# Substitutions in a minibinder against CcmA

The target was CcmA, an integral membrane protein involved in cell shape determination in Betaproteobacteria.

Target sequence: MSAAAPTAATALDRSQDTLVIDPVRMNIVNRVAAGTSLAGDFSFKGGLLLQGELTGSGDVAGRLVVWHGARLTGRFKVLGDLYVLGRLGFDVEGEDEATEVECLGTAFVASTGVSTGRIIAARLRMYDGAVLQGPFSTTRPEHALPVLK

Starting binder sequence: SEEVFEQLVELLKEEIPEENPFFPLFKKALREAVKTASKEDLAILFASLLQLYDFMDGDEDINARMTVRPRKKRKGGKTTFNFSLRAFKKKR

All structures and binding outcomes were computed from models of the interface, and none was measured.

## Arginine in place of Leu11 and Lys89, glutamine in place of Leu85

With these substitutions applied, predicted binding was greatly reduced relative to the starting design. The candidate could not be placed reliably on the target. In binder strand 2, Leu85 had packed against target Met126 and Phe136, while Leu11 had only grazed the target and Lys89 had rested on target Asp128. A polar glutamine probably suited the hydrophobic patch poorly, although its effect was not isolated.

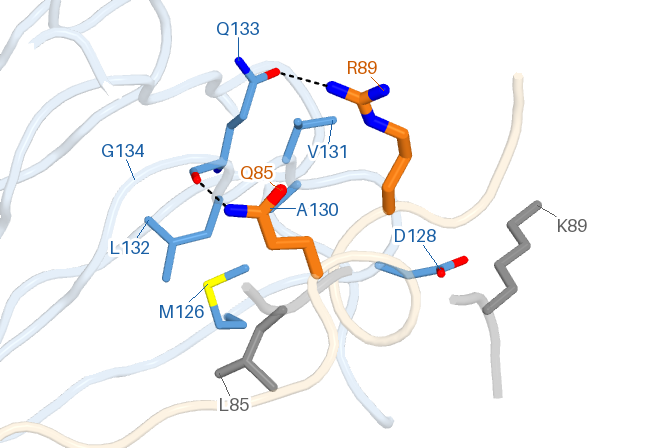
Glutamine in place of Leu85 and arginine in place of Lys89 (old side chains gray, new orange), with target residues including Met126, Asp128 and Leu132 in blue. Dashes in these pictures mark polar contacts in a single prediction; the description keeps to bonds found in a majority of the models.

## Asparagine in place of Ala47, tryptophan in place of Ala87

In this variant, the modelled interaction was greatly weakened. Asn47, in helix 3, added a hydrogen bond to the backbone of target His143, and Trp87, in strand 2, reached target Arg14 and Tyr127. However, binder Gln51 lost its packing on target Thr138, and binder Ser84 its hydrogen bond to target Gln133. The larger side chains may have disturbed the surrounding fit.

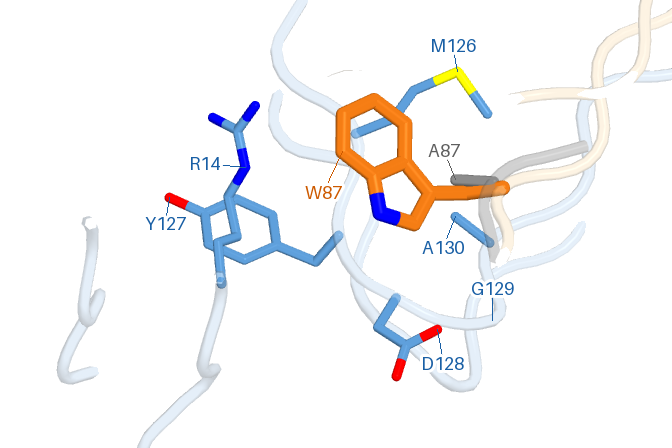
Tryptophan in place of Ala87, with target Arg14 and Met126 through Ala130.

## Valine in place of Ala87

There was reason to expect that valine here made binding stronger. Val87 kept the backbone hydrogen bonds to target Gly129 and Ala130 and extended its packing from target Met126 and Asp128 to Tyr127. Further along the strand, binder Phe83 gained a backbone hydrogen bond with target Gly134. Valine is compact and favors strand conformations, which plausibly helped this pairing. The candidate became the running best.

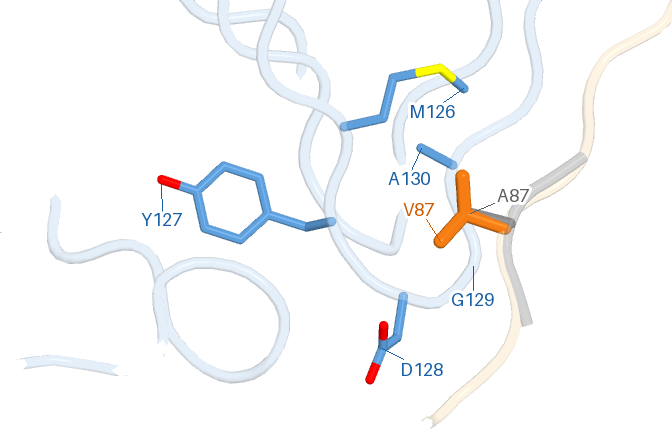
Valine in place of Ala87, with target Met126 through Ala130.

## Leucine in place of Glu15, glycine in place of Phe55

The computed effect of this pair was favorable for binding. In helix 1, Leu15 packed against target His143, where glutamate had made no steady contact. Gly55, in helix 3, gave up extensive packing on target Ala121 through Leu124 and Phe136 through Thr138, but kept its backbone hydrogen bond with target Leu124. Binder Gln51 and Asp54 gained hydrogen bonds to the backbone of target Thr138 and Glu142, respectively, suggesting that the helix settled differently without the ring. Both substitutions were carried forward.

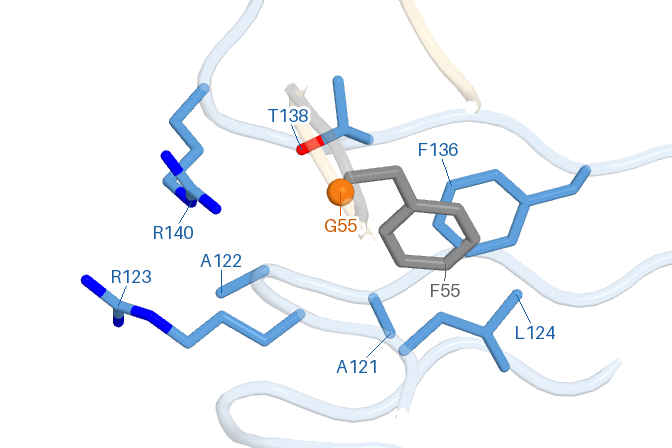
Glycine in place of Phe55, with target Ala121 through Leu124, Phe136 and Thr138.

## Threonine in place of Ile62, valine in place of Pro70

With these in place, the binder was predicted to fall far short of the running best. No dependable binding arrangement emerged. Neither Ile62 in helix 4 nor Pro70 in strand 1 had steadily touched the target, so the contacts did not explain the result.

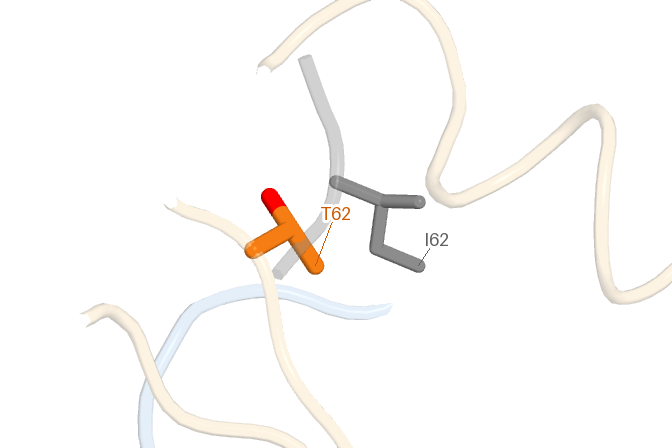
Threonine in place of Ile62, with no target residue near enough to draw.

## Threonine in place of Gln51

With this substitution applied, expected binding was sharply reduced. Gln51, in helix 3, had packed against target Ser137 and Thr138 and hydrogen-bonded to the latter's backbone, whereas the candidate's position on the target was uncertain. Threonine is also polar, but it was probably too short to reach, and its branching is less suited to a helix.

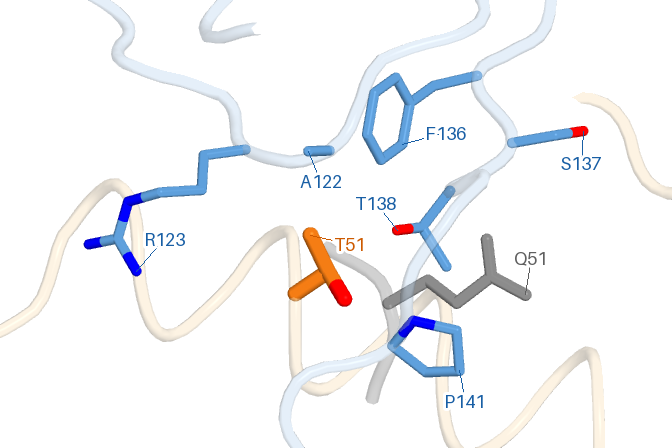
Threonine in place of Gln51, with target residues including Ser137, Thr138 and Pro141.

## Lysine in place of Gln7, glutamate in place of Lys39, tyrosine in place of Phe83

In this variant, the predicted interaction was roughly preserved. Binder positions 7 and 39 both lost hydrogen bonds to the backbone of target Lys149. Tyr83 exchanged packing on target Phe136 and pairing with target Gly134 for a hydrogen bond to the Phe136 backbone. New contacts with target His143 may have offset the losses. The running best was unchanged.

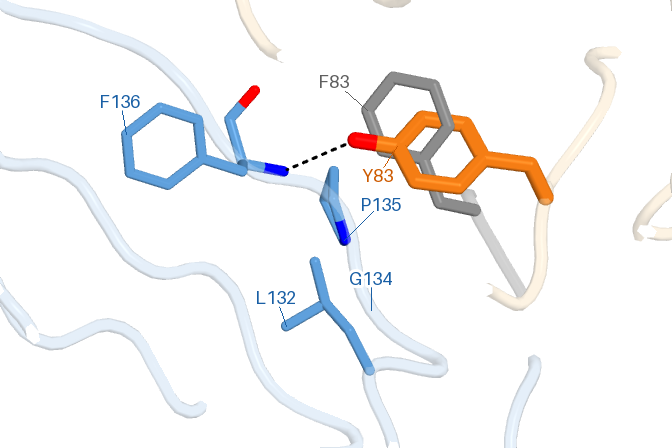
Tyrosine in place of Phe83, with target Leu132 and Gly134 through Phe136.

## Leucine in place of Ala37, threonine in place of Ile62

This pair was expected to make binding much weaker. Neither position held a steady target contact before or after, yet the binder shifted, separating its Leu15 from target His143 and moving the Gln51 hydrogen bond from target Thr138 to Arg140. Thr62 had now appeared in two poorly rated candidates, which cast suspicion on it without isolating it.

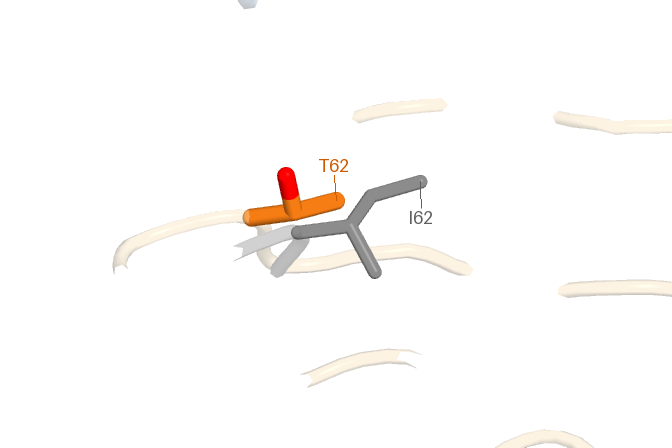
Threonine in place of Ile62, with no target residue within drawing range.

## Leucine in place of Ala43, glutamine in place of Leu50, aspartate in place of Phe81

The modelled effect of these substitutions was strongly unfavorable for binding. No trustworthy complex was obtained. In helix 3, Ala43 had lain against target Pro146 and Leu50 against target His143, while Phe81 in strand 2 had brushed target Pro135. Crowding at position 43 or the loss of either hydrophobic side chain could have been responsible.

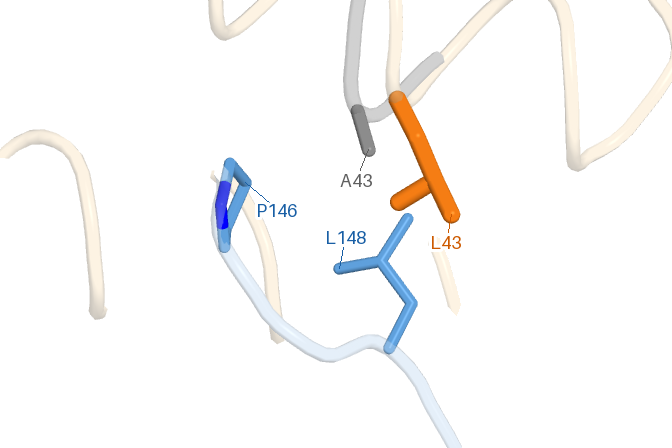
Leucine in place of Ala43, overlaid on the earlier design's pose, with target Pro146 and Leu148.

## Tryptophan in place of Met56

With Trp56 in place, the binder was predicted to underperform the running best. This loop residue packed against target Leu124 and Met126, as methionine had. Helix 3 gained contacts with target Pro141 and His143 but lost others with target Thr138, Arg140 and Pro146. The rigid indole may have fitted less easily than flexible methionine.

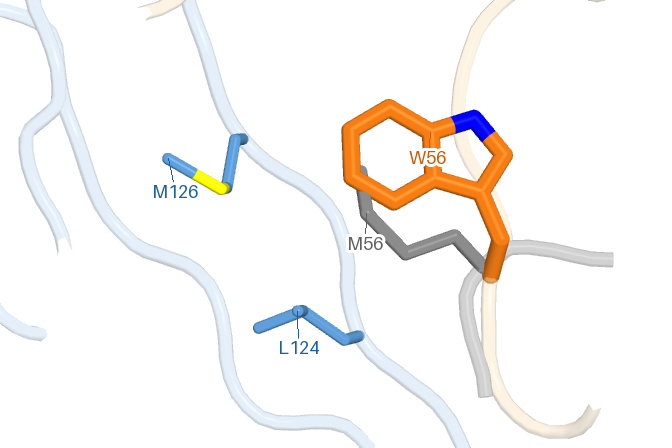
Tryptophan in place of Met56, with target Leu124 and Met126.

## Glutamate in place of Leu15, alanine in place of Asn63, leucine in place of Phe83

With these substitutions applied, computed binding was reduced. Glu15 only skimmed target His143, and Leu83 lost both the packing on target Phe136 and the backbone bond with target Gly134. Binder position 63 made no steady contact in either form. Poorer packing at position 15, position 83 or both was the likely cause.

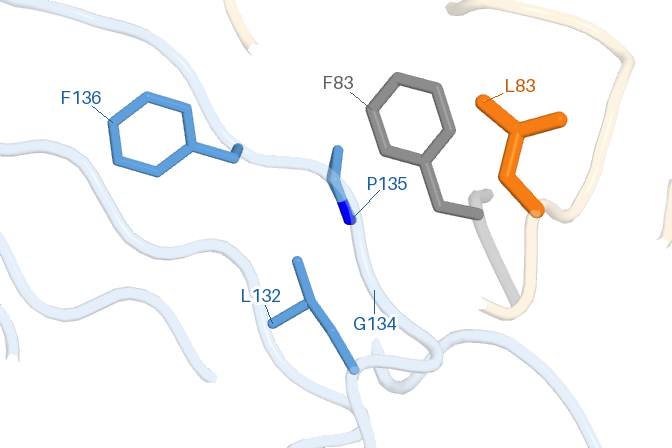
Leucine in place of Phe83, with target Leu132 and Gly134 through Phe136.

## Leucine in place of Val68, valine in place of Pro70, histidine in place of Phe88

In this variant, the modelled interaction was strengthened. Positions 68 and 70 in strand 1 still had no steady target contact, and loop residue His88 only grazed target Asp128, as phenylalanine had. The binder nevertheless shifted. Its Ile44 and Ala47 met target Leu145 and His143, and its Gln51 bonded to the backbone of target Arg140, while its Leu11, Leu15 and Lys39 lost contacts.

Replacing proline restores a backbone hydrogen-bond donor and may have steadied the strand. However, Val70 had fared badly alongside Thr62, and the same contact gains had accompanied Leu37 with Thr62, so the cause remained unclear. All three substitutions were carried forward.

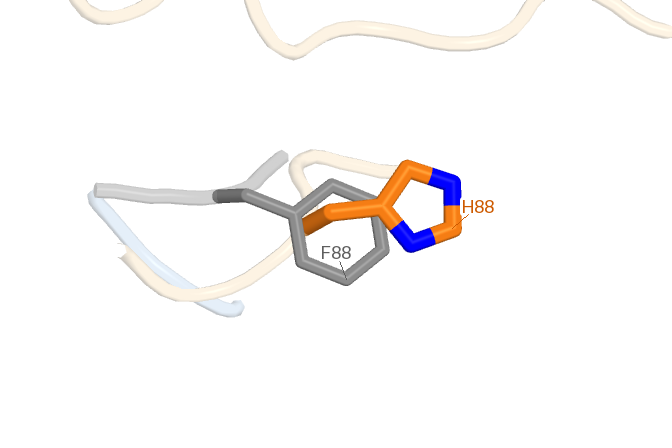
Histidine in place of Phe88, with no target residue close enough to show.

## Tryptophan in place of Met56, threonine in place of Asp57

There was reason to expect that this pair made binding much weaker. Trp56 added packing on target Met126 and Thr57 on target Arg125, but binder Ile44 and Ala47 lost their packing on target Leu145 and His143. Threonine also removed a negative charge beside target Arg123. Tryptophan had already been unfavorable alone, so both substitutions may have contributed.

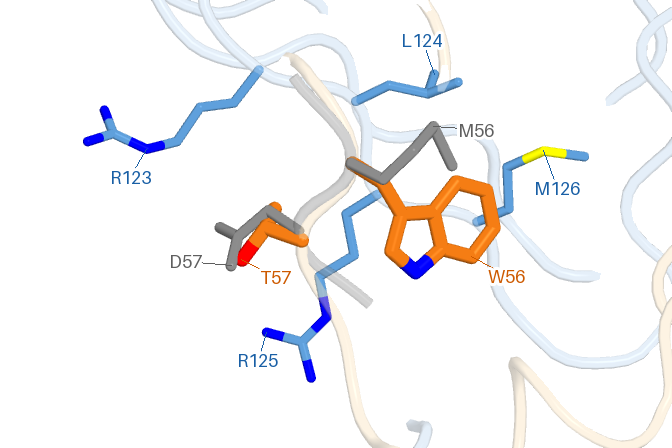
Tryptophan in place of Met56 and threonine in place of Asp57, with target Arg123 through Met126.

## Leucine in place of Gly55

The predicted effect of Leu55 was strongly unfavorable for binding. It kept the backbone bond with target Leu124 and added packing on target Arg123, Leu124, Phe136 and Thr138. In exchange, binder Gln51 lost contacts with target Arg140 and Pro141, and binder Asp54 stopped packing on that arginine. The added side chain may have levered helix 3 away from this target loop.

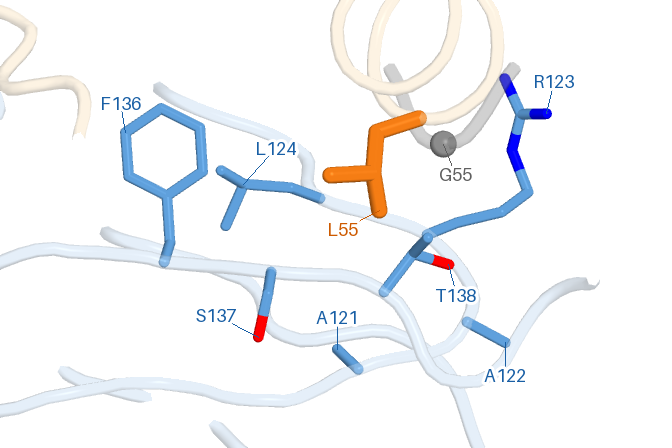
Leucine in place of Gly55, with target Ala121 through Leu124 and Phe136 through Thr138.

## Phenylalanine in place of Gly55

With the original phenylalanine restored, the binder was predicted to trail the running best by a wide margin. The ring recovered its broad packing, and binder Asp57 formed a salt bridge with target Arg123. Binder Gln51 again lost its hold on target Arg140 and Pro141, suggesting that the seating of the helix mattered more than packing at position 55.

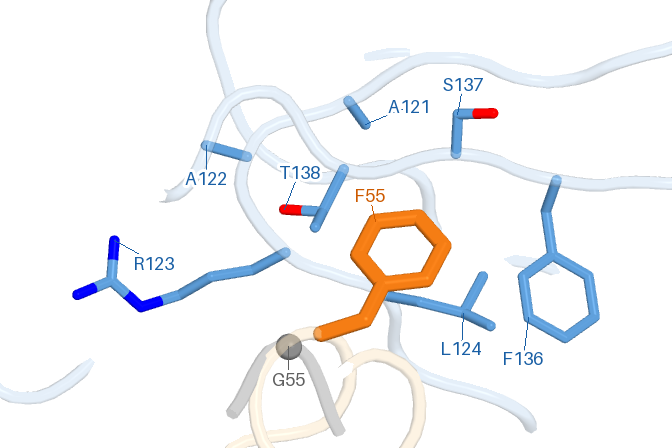
Phenylalanine in place of Gly55, with target Ala121 through Leu124 and Phe136 through Thr138.

## Glutamate in place of Arg65, phenylalanine in place of Leu85

With this pair applied, modelled binding was greatly reduced. The charge reversal in helix 4 removed a salt bridge with target Asp128. Phe85 added packing on target Leu124 and Leu132, but binder Ile62 lost contact with target Tyr127 and Asp128, and binder Met66 with target Met126. Either charge repulsion or the larger ring could have displaced helix 4.

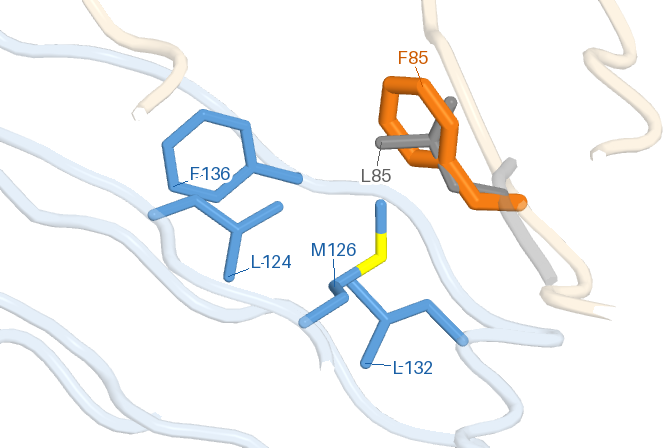
Phenylalanine in place of Leu85, with target Leu124, Met126, Leu132 and Phe136.

## Alanine in place of Ser84

In the Ala84 variant, the computed interaction was essentially preserved. Removing the hydroxyl from this strand 2 residue eliminated a hydrogen bond to the backbone of target Gln133. That bond either mattered little or was offset by one regained between binder Lys39 and target Lys149. The running best kept serine.

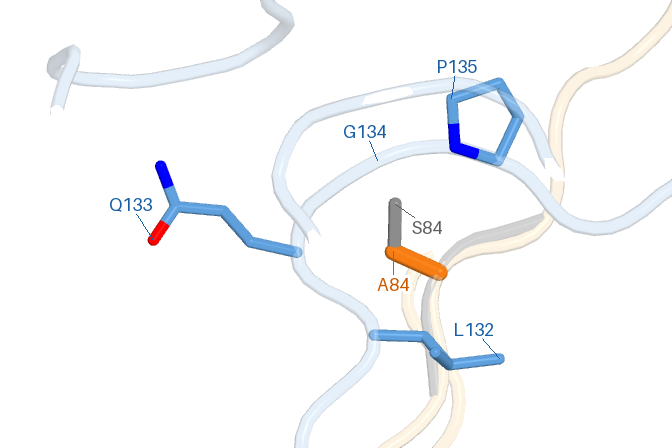
Alanine in place of Ser84, with target Leu132 through Pro135.

## Isoleucine in place of Gly55

Isoleucine here was expected to make binding much weaker. It packed against target Ala122 through Leu124, Phe136 and Thr138, but binder Asp57 lost its backbone bond with target Leu124, and binder Asp54 its packing on target Arg140. As with leucine and phenylalanine, bulk at position 55 seemed to come at the expense of neighboring contacts.

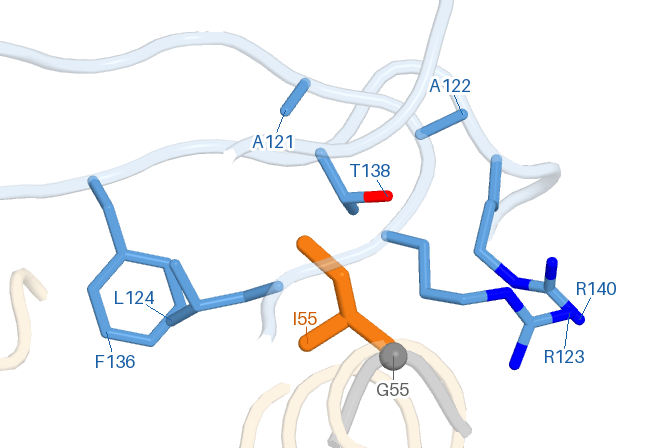
Isoleucine in place of Gly55, with the old binder overlaid on the new pose beside target Ala121 through Leu124, Phe136, Thr138 and Arg140.

## The overall best design

The best design combined leucine in place of Glu15 and Val68, glycine in place of Phe55, valine in place of Pro70 and Ala87, and histidine in place of Phe88. Its predicted binding was far better than that of the starting design, and its interface was modelled with confidence.

Final binder sequence: SEEVFEQLVELLKELIPEENPFFPLFKKALREAVKTASKEDLAILFASLLQLYDGMDGDEDINARMTLRVRKKRKGGKTTFNFSLRVHKKKR

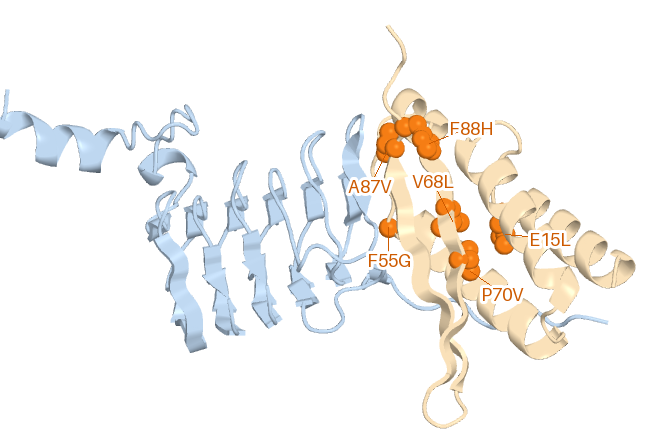
The final complex, with the target pale blue, the binder pale orange and the side chains that differ from the start as orange spheres.

## What CcmA wanted from a binder

The predictions favored a binder strand whose backbone paired with the target through positions 83, 85 and 87. Leucine at 85 and valine at 87 supplied moderately sized hydrophobic side chains against target Met126. Position 83 appeared to suit an aromatic ring, while the Ser84 hydroxyl was dispensable.

In helix 3, the predictions favored a long polar glutamine at 51, reaching the target loop around Arg140, and glycine at 55, bonded to the backbone of target Leu124. Nonpolar binder residues 43, 44, 46, 47 and 50 lined target His143 through Pro146. The preferred design also kept flexible Met56, acidic Asp57 beside target Arg123, hydrophobic Ile62 against target Tyr127, and basic Arg65 opposite target Asp128.

The clearest predicted liabilities were bulky hydrophobic residues at binder position 55, threonine at 51 and tryptophan at 56. Glutamine or phenylalanine at 85, tryptophan at 87, threonine at 62 and glutamate at 65 were also suspect, although tested only in combination. Added packing was generally disfavored when it unsettled the contacts around it.